# Antibody substitutions at a loop of a CENP-V/GFA domain protein

A loop proline, set between an aspartate and a glutamine, marks the site examined here on a CENP-V/GFA domain-containing protein from Eurotiomycetes. The binder is an antibody Fv. All structures and binding outcomes are computed, not measured.

Target sequence: MDTVKGSCLCSAITFSVQGAPENVMQCFCTHCAKNAGAPYQYVAKFKTEQVQVSDPQDARKTYVLNDTMSGSDKHKVFCGVCGCTLWTIPMRHGGTHYVVRTALIDNG

Starting Fv: VH: EVQLQQSGPELVKPGASVKMSCKASGYTFTDHNIHWNKQSHGKSLEWIGYIDAGKGNTGYNHKFKGKATLTVDKSSSTAYMDVRTLTSEDSAVYYCGRRDIYGNSYWGQGTTLTVSS VL: DVLMTQTPLSLPVSLGDQASISCRSSQTIPQEKAKSALEWYLQKPGQSPKLLIYKLSNRASGVPDRFSGSGSGTDFTLKISRVEAEDLGVYYCFQTFGMPLTFGGGTKLEIK

Numbering runs sequentially along each chain and follows no antibody scheme. Binder residues are marked heavy or light; all others belong to the target. The starting design serves as the first lead, and each mutant is built on and compared with the current lead.

## Light M99E

Light M99, in CDR-L3, rests against target P56. The glutamate mutant is predicted to bind better and becomes the current lead. Light E99 only grazes P56, and light T96 loses its packing against Q57. These contacts do not explain the gain, although a charged group may suit a partly exposed position better than methionine.

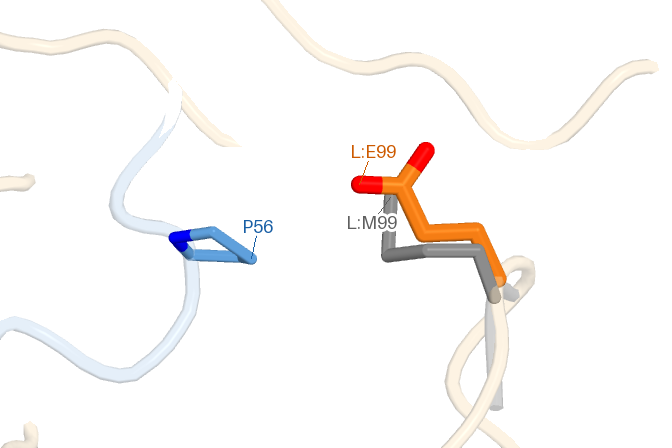
Light M99E beside target P56, with the old side chain gray, the new one orange and the target's residues blue. Here and below, any dashes link polar atoms that lie close in one sampled model; the text goes by what most predictions agree on, which may be fewer bonds.

## Heavy N57Y

Heavy N57, in CDR-H2, hydrogen-bonds to the backbone of target V53. Tyrosine is favored by the calculation and is carried forward. It lies against Q52 and V53 and hydrogen-bonds to Y98, so its larger surface and longer reach probably help. Heavy H35 gains contact with P56 and heavy Y50 with D55, while hydrogen bonds to R60 and T48 are lost.

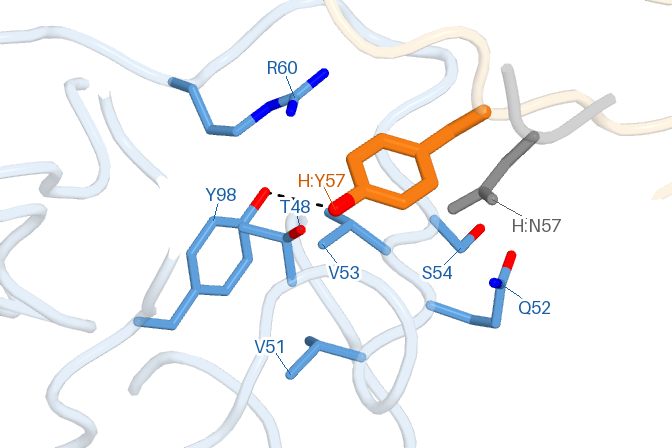
Heavy N57Y with target Q52, V53, Y98 and their neighbors.

## Heavy N33Q

Heavy N33, in CDR-H1, hydrogen-bonds to the target D55 backbone and meets D58 through packing and a backbone hydrogen bond. The mutant is predicted to bind worse. Glutamine keeps the D55 bond but loses the one to D58, and heavy H35 releases P56. The extra methylene seems to disturb a closely fitted group of side chains.

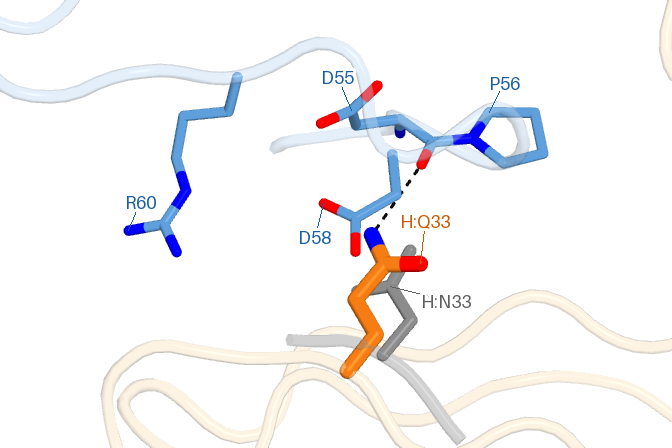
Heavy N33Q with target D55, P56, D58 and R60.

## Heavy D52M + heavy I101R + light L101I

Heavy D52 forms a salt bridge with target R60, and light L101 brushes P56. Heavy I101, in CDR-H3, covers Q57, A59 and V81. The calculation disfavors this combination. Methionine lies against V53, D55 and R60 but cannot pair with the charge, while the other two positions keep their contacts. The lost salt bridge or the arginine beside nonpolar residues could be responsible.

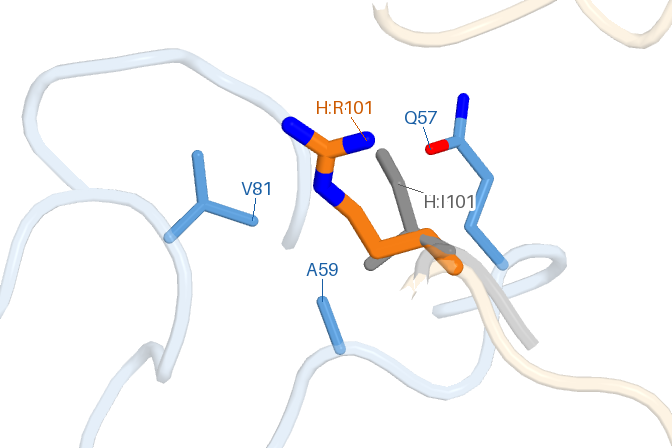
Heavy I101R with target Q57, A59 and V81.

## Heavy N33E + heavy I101N + light S36P

Heavy N33 holds target D55 and D58, heavy I101 covers Q57, A59 and V81, and light S36, in CDR-L1, skims Q57. This mutant is predicted to bind far worse. It yields no reliable arrangement of the complex, so its contacts cannot be read. A carboxylate near target aspartates, lost hydrophobic surface and a proline-constrained loop are all possible causes.

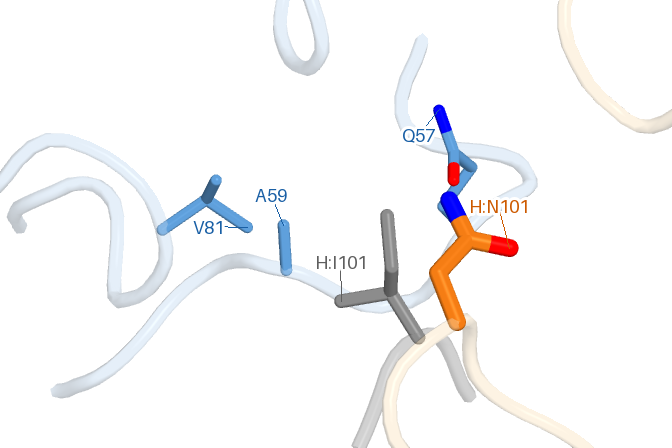
Heavy I101N laid onto the earlier design's pose, with target Q57, A59 and V81.

## Heavy Y102Q

Heavy Y102 lies across target A59, K61 and G80 and hydrogen-bonds to the A59 and G80 backbones. Glutamine is disfavored by the calculation. It makes only faint contact with G80, and heavy I101 loses A59. A flexible amide apparently cannot replace the ring's broad surface.

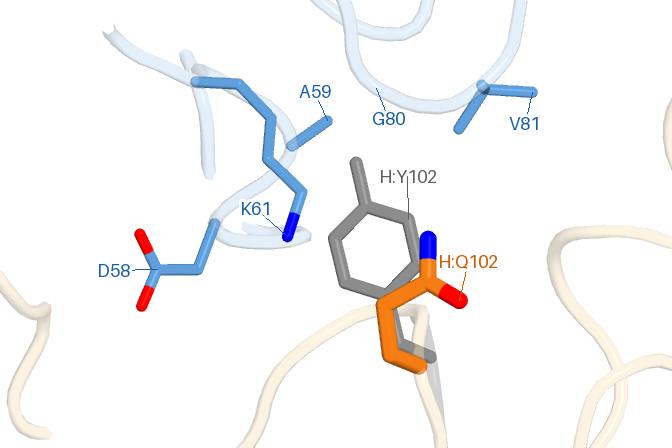
Heavy Y102Q with target D58, A59, K61, G80 and V81.

## Heavy D100N

Heavy D100, in CDR-H3, sits against target D58. With asparagine, the Fv is predicted to bind worse. The amide scarcely reaches Q57 and D58, and neighboring heavy residues lose contacts with P56, Q57 and A59. Removing a charge beside D58 might seem helpful, but the aspartate may support the shape of CDR-H3.

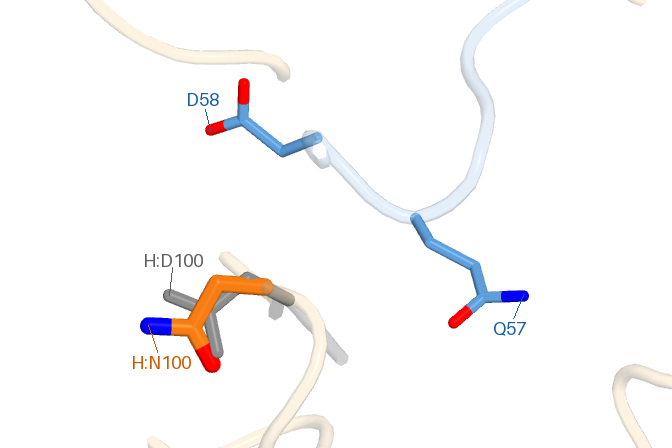
Heavy D100N with target Q57 and D58.

## Heavy K55R

Heavy K55, in CDR-H2, has only marginal contact with target I89 and Y98 in the current lead. The arginine mutant is predicted to bind about as well, and the lead is unchanged. Arginine adds a hydrogen bond to the G95 backbone, which may bring little benefit where water can compete.

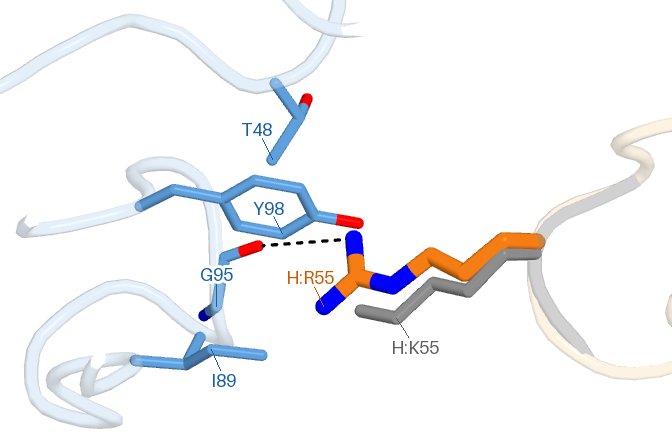
Heavy K55R with target T48, I89, G95 and Y98.

## Light L101Y

Light L101, in CDR-L3, just reaches target P56. The calculation disfavors tyrosine here. The ring meets P56 more fully, but heavy H35 and heavy R99 lose contacts with that proline, and heavy Y50 loses its bond to D55. The added bulk probably displaces these heavy-chain partners.

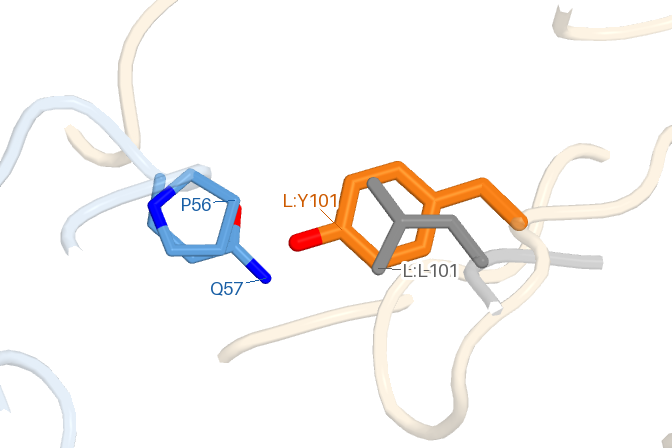
Light L101Y with target P56 and Q57.

## Heavy D100Q

Glutamine replaces heavy D100, which adjoins target D58. The mutant is predicted to bind far worse. The new side chain finds no lasting target contact, heavy R99 loses its bond to P56, and heavy I101 releases Q57. Both amides fare poorly here, suggesting that the carboxylate organizes CDR-H3 and that extra length adds to the disruption.

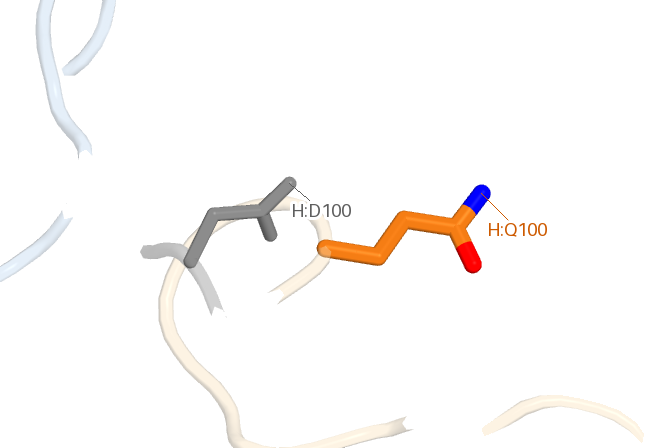
Heavy D100Q, with the old binder laid onto the new pose and no target residue close enough to draw.

## Heavy I101G + heavy Y102G + light T96L

Heavy I101 and heavy Y102 together cover target Q57, A59, K61, G80 and V81, while light T96 touches and hydrogen-bonds to Q57. The combination is disfavored by the calculation. Neither glycine stays in contact with the target, whereas leucine meets Q57 through packing and a backbone hydrogen bond. Lost surface and a looser CDR-H3 are plausible causes, but the substitutions' effects cannot be separated.

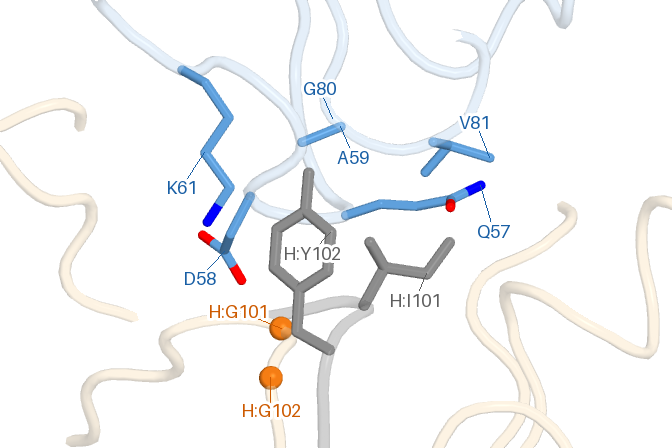
Heavy I101G + heavy Y102G with target Q57, D58, A59, K61, G80 and V81.

## Heavy Y50L

Heavy Y50, in CDR-H2, lies against target D55 and P56 and hydrogen-bonds to the D55 backbone. Leucine is strongly disfavored by the calculation. It keeps only the P56 contact, and the hydrogen bonds from heavy Y57 to Y98 and from light E99 to S54 also disappear. This position appears to need tyrosine's reach and hydroxyl as well as its hydrophobic surface.

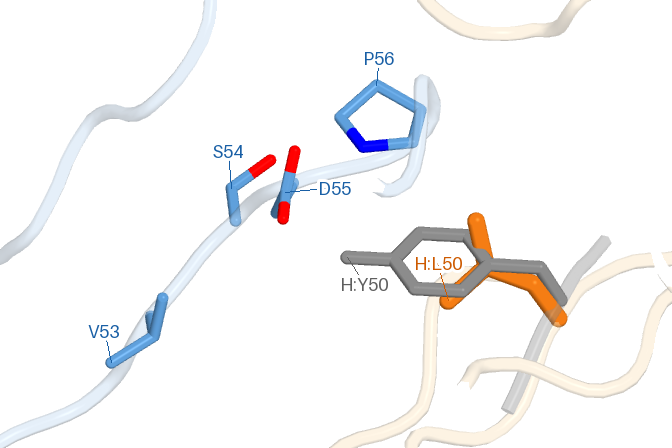
Heavy Y50L with target V53, S54, D55 and P56.

## Heavy K55R + light S36H + light T96L

Heavy K55 grazes target I89 and Y98, light S36 skims Q57, and light T96 touches and hydrogen-bonds to Q57. The mutant is predicted to bind better, and all three substitutions enter the current lead.

Heavy R55 rests against Y98. Light H36 reaches C10 and V81 and hydrogen-bonds to Q57, while light L96 keeps only packing against Q57. Heavy R99 shifts its hydrogen bond from the P56 backbone to that of Q57, heavy D100 leaves D58, and heavy I101 gains G80 but loses its backbone bond to Q57. Heavy K55R alone makes little difference, so the light-chain pair may contribute by enclosing Q57, though neither member is tested alone.

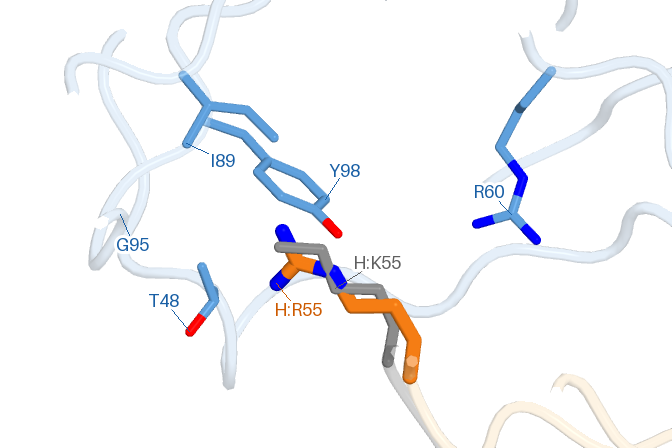
Heavy K55R with target T48, R60, I89, G95 and Y98.

## Heavy H35F + heavy Y50R + heavy Y102F

Heavy H35 and heavy Y50 both touch target P56 and hydrogen-bond to the P56 and D55 backbones, respectively. Heavy Y102 now hydrogen-bonds to K61. The calculation strongly disfavors this mutant. Heavy F35 has no persistent contact, heavy R50 only brushes P56, and heavy F102 lies against A59, K61 and G80. All of those hydrogen bonds are gone, which probably contributes, but no single substitution can be blamed.

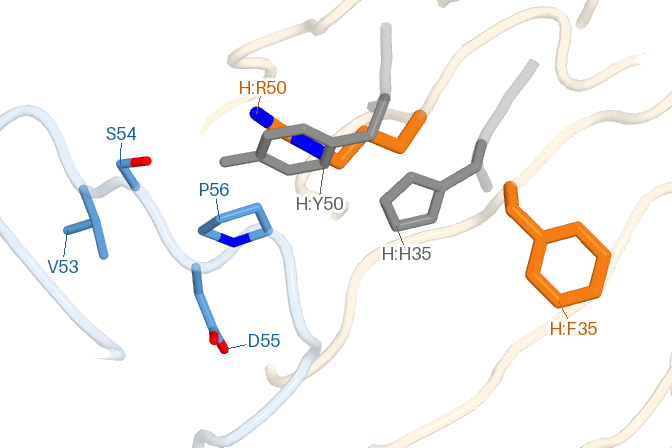
Heavy H35F + heavy Y50R with target V53, S54, D55 and P56.

## Heavy I101K

Heavy I101 covers target Q57, A59, G80 and V81. With lysine, the Fv is predicted to bind far worse. Lysine keeps most of that packing and adds hydrogen bonds to Q57, but heavy R99 releases Q57 and heavy R55 leaves Y98. The cost of burying a charge beside A59 and V81 may outweigh the new bonds.

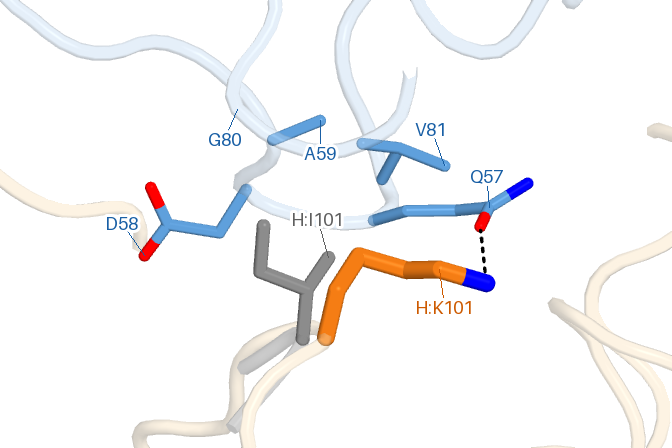
Heavy I101K with target Q57, D58, A59, G80 and V81.

## Heavy D31Y + heavy N33Y + heavy D52E

Heavy D31 just reaches target D58, heavy N33 holds D55 and D58, and heavy D52 pairs with R60. This combination is strongly disfavored by the calculation. The Fv cannot be placed with confidence, so contacts offer no explanation. A ring at heavy 33 may crowd a position where even glutamine is disfavored, though the other substitutions could also contribute.

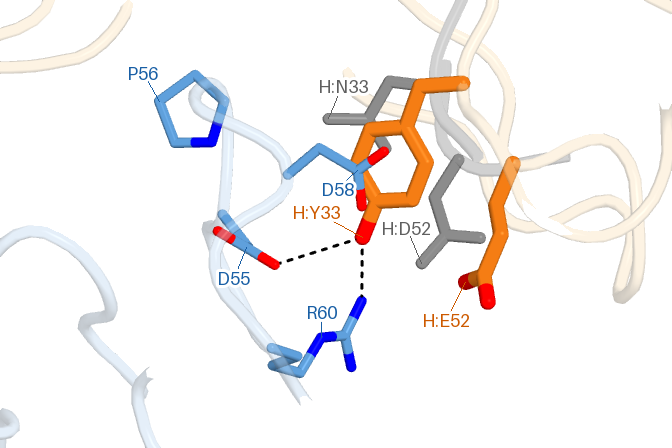
Heavy N33Y + heavy D52E with target D55, P56, D58 and R60.

## Heavy D31S

Heavy D31, in CDR-H1, makes glancing contact with target D58. Serine is neither favored nor disfavored by the calculation, and the current lead keeps aspartate. Contact with D58 remains faint, consistent with a peripheral position where charge matters little.

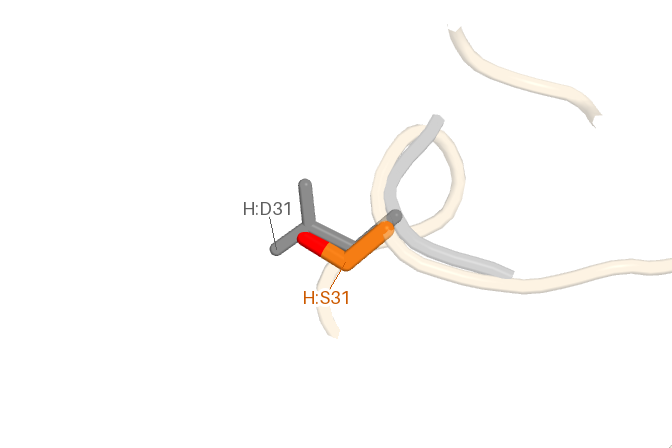
Heavy D31S, with no target residue near enough to be shown.

## Heavy Y57I

Heavy Y57 lies against target Q52 and V53 and hydrogen-bonds to Y98. The isoleucine mutant is predicted to bind worse. Only the V53 contact survives, and heavy R55 leaves Y98 and approaches the like-charged R60. A short, branched side chain apparently cannot span this surface as tyrosine does.

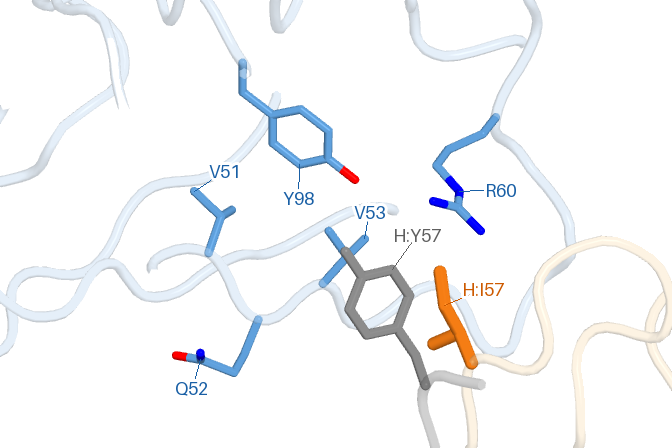
Heavy Y57I with target V51, Q52, V53, R60 and Y98.

## The final design

The best design overall carries heavy K55R + heavy N57Y + light S36H + light T96L + light M99E. It is predicted to bind far better than the starting Fv, and its interface is modelled with confidence.

Final Fv: VH: EVQLQQSGPELVKPGASVKMSCKASGYTFTDHNIHWNKQSHGKSLEWIGYIDAGRGYTGYNHKFKGKATLTVDKSSSTAYMDVRTLTSEDSAVYYCGRRDIYGNSYWGQGTTLTVSS VL: DVLMTQTPLSLPVSLGDQASISCRSSQTIPQEKAKHALEWYLQKPGQSPKLLIYKLSNRASGVPDRFSGSGSGTDFTLKISRVEAEDLGVYYCFQLFGEPLTFGGGTKLEIK

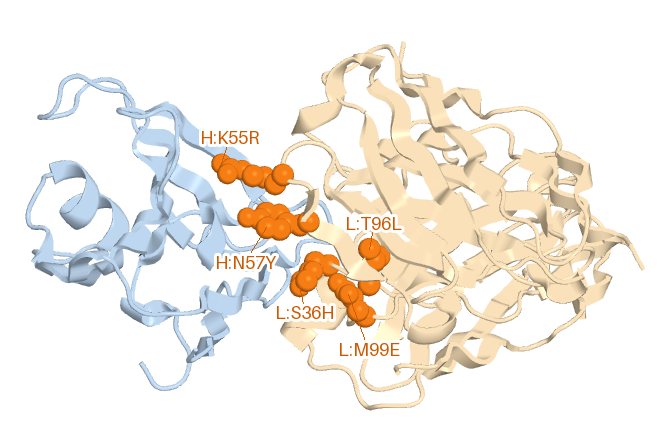
The final complex, with the target pale blue, the binder pale orange and side chains that differ from the start as orange spheres.

## What the target wants from a binder

The predictions favor a close fit around target D55 to D58, with hydrogen bonds to the loop's backbone. These come from a short amide at heavy 33, histidine at heavy 35, tyrosine at heavy 50 and arginine at heavy 99. Aspartate at heavy 52 pairs with R60, and aspartate at heavy 100 is preferred to either amide, possibly for loop shape.

On one flank, the calculation favors tyrosine at heavy 57, spanning Q52, V53 and Y98. On the other, it favors hydrophobic isoleucine at heavy 101 against A59 and V81, with tyrosine at heavy 102. Glutamate is preferred to methionine at light 99 and hydrogen-bonds to S54 in the final model. Light H36 and light L96, both at Q57, are supported only as a set with heavy R55.

The predictions argue against lengthening heavy 33, neutralizing heavy 100, placing a positive charge at heavy 101, crowding P56 from light 101, or removing the rings at heavy 50, 57 and 102. They tend to disfavor a new contact when it loosens the surrounding hold on P56 and Q57.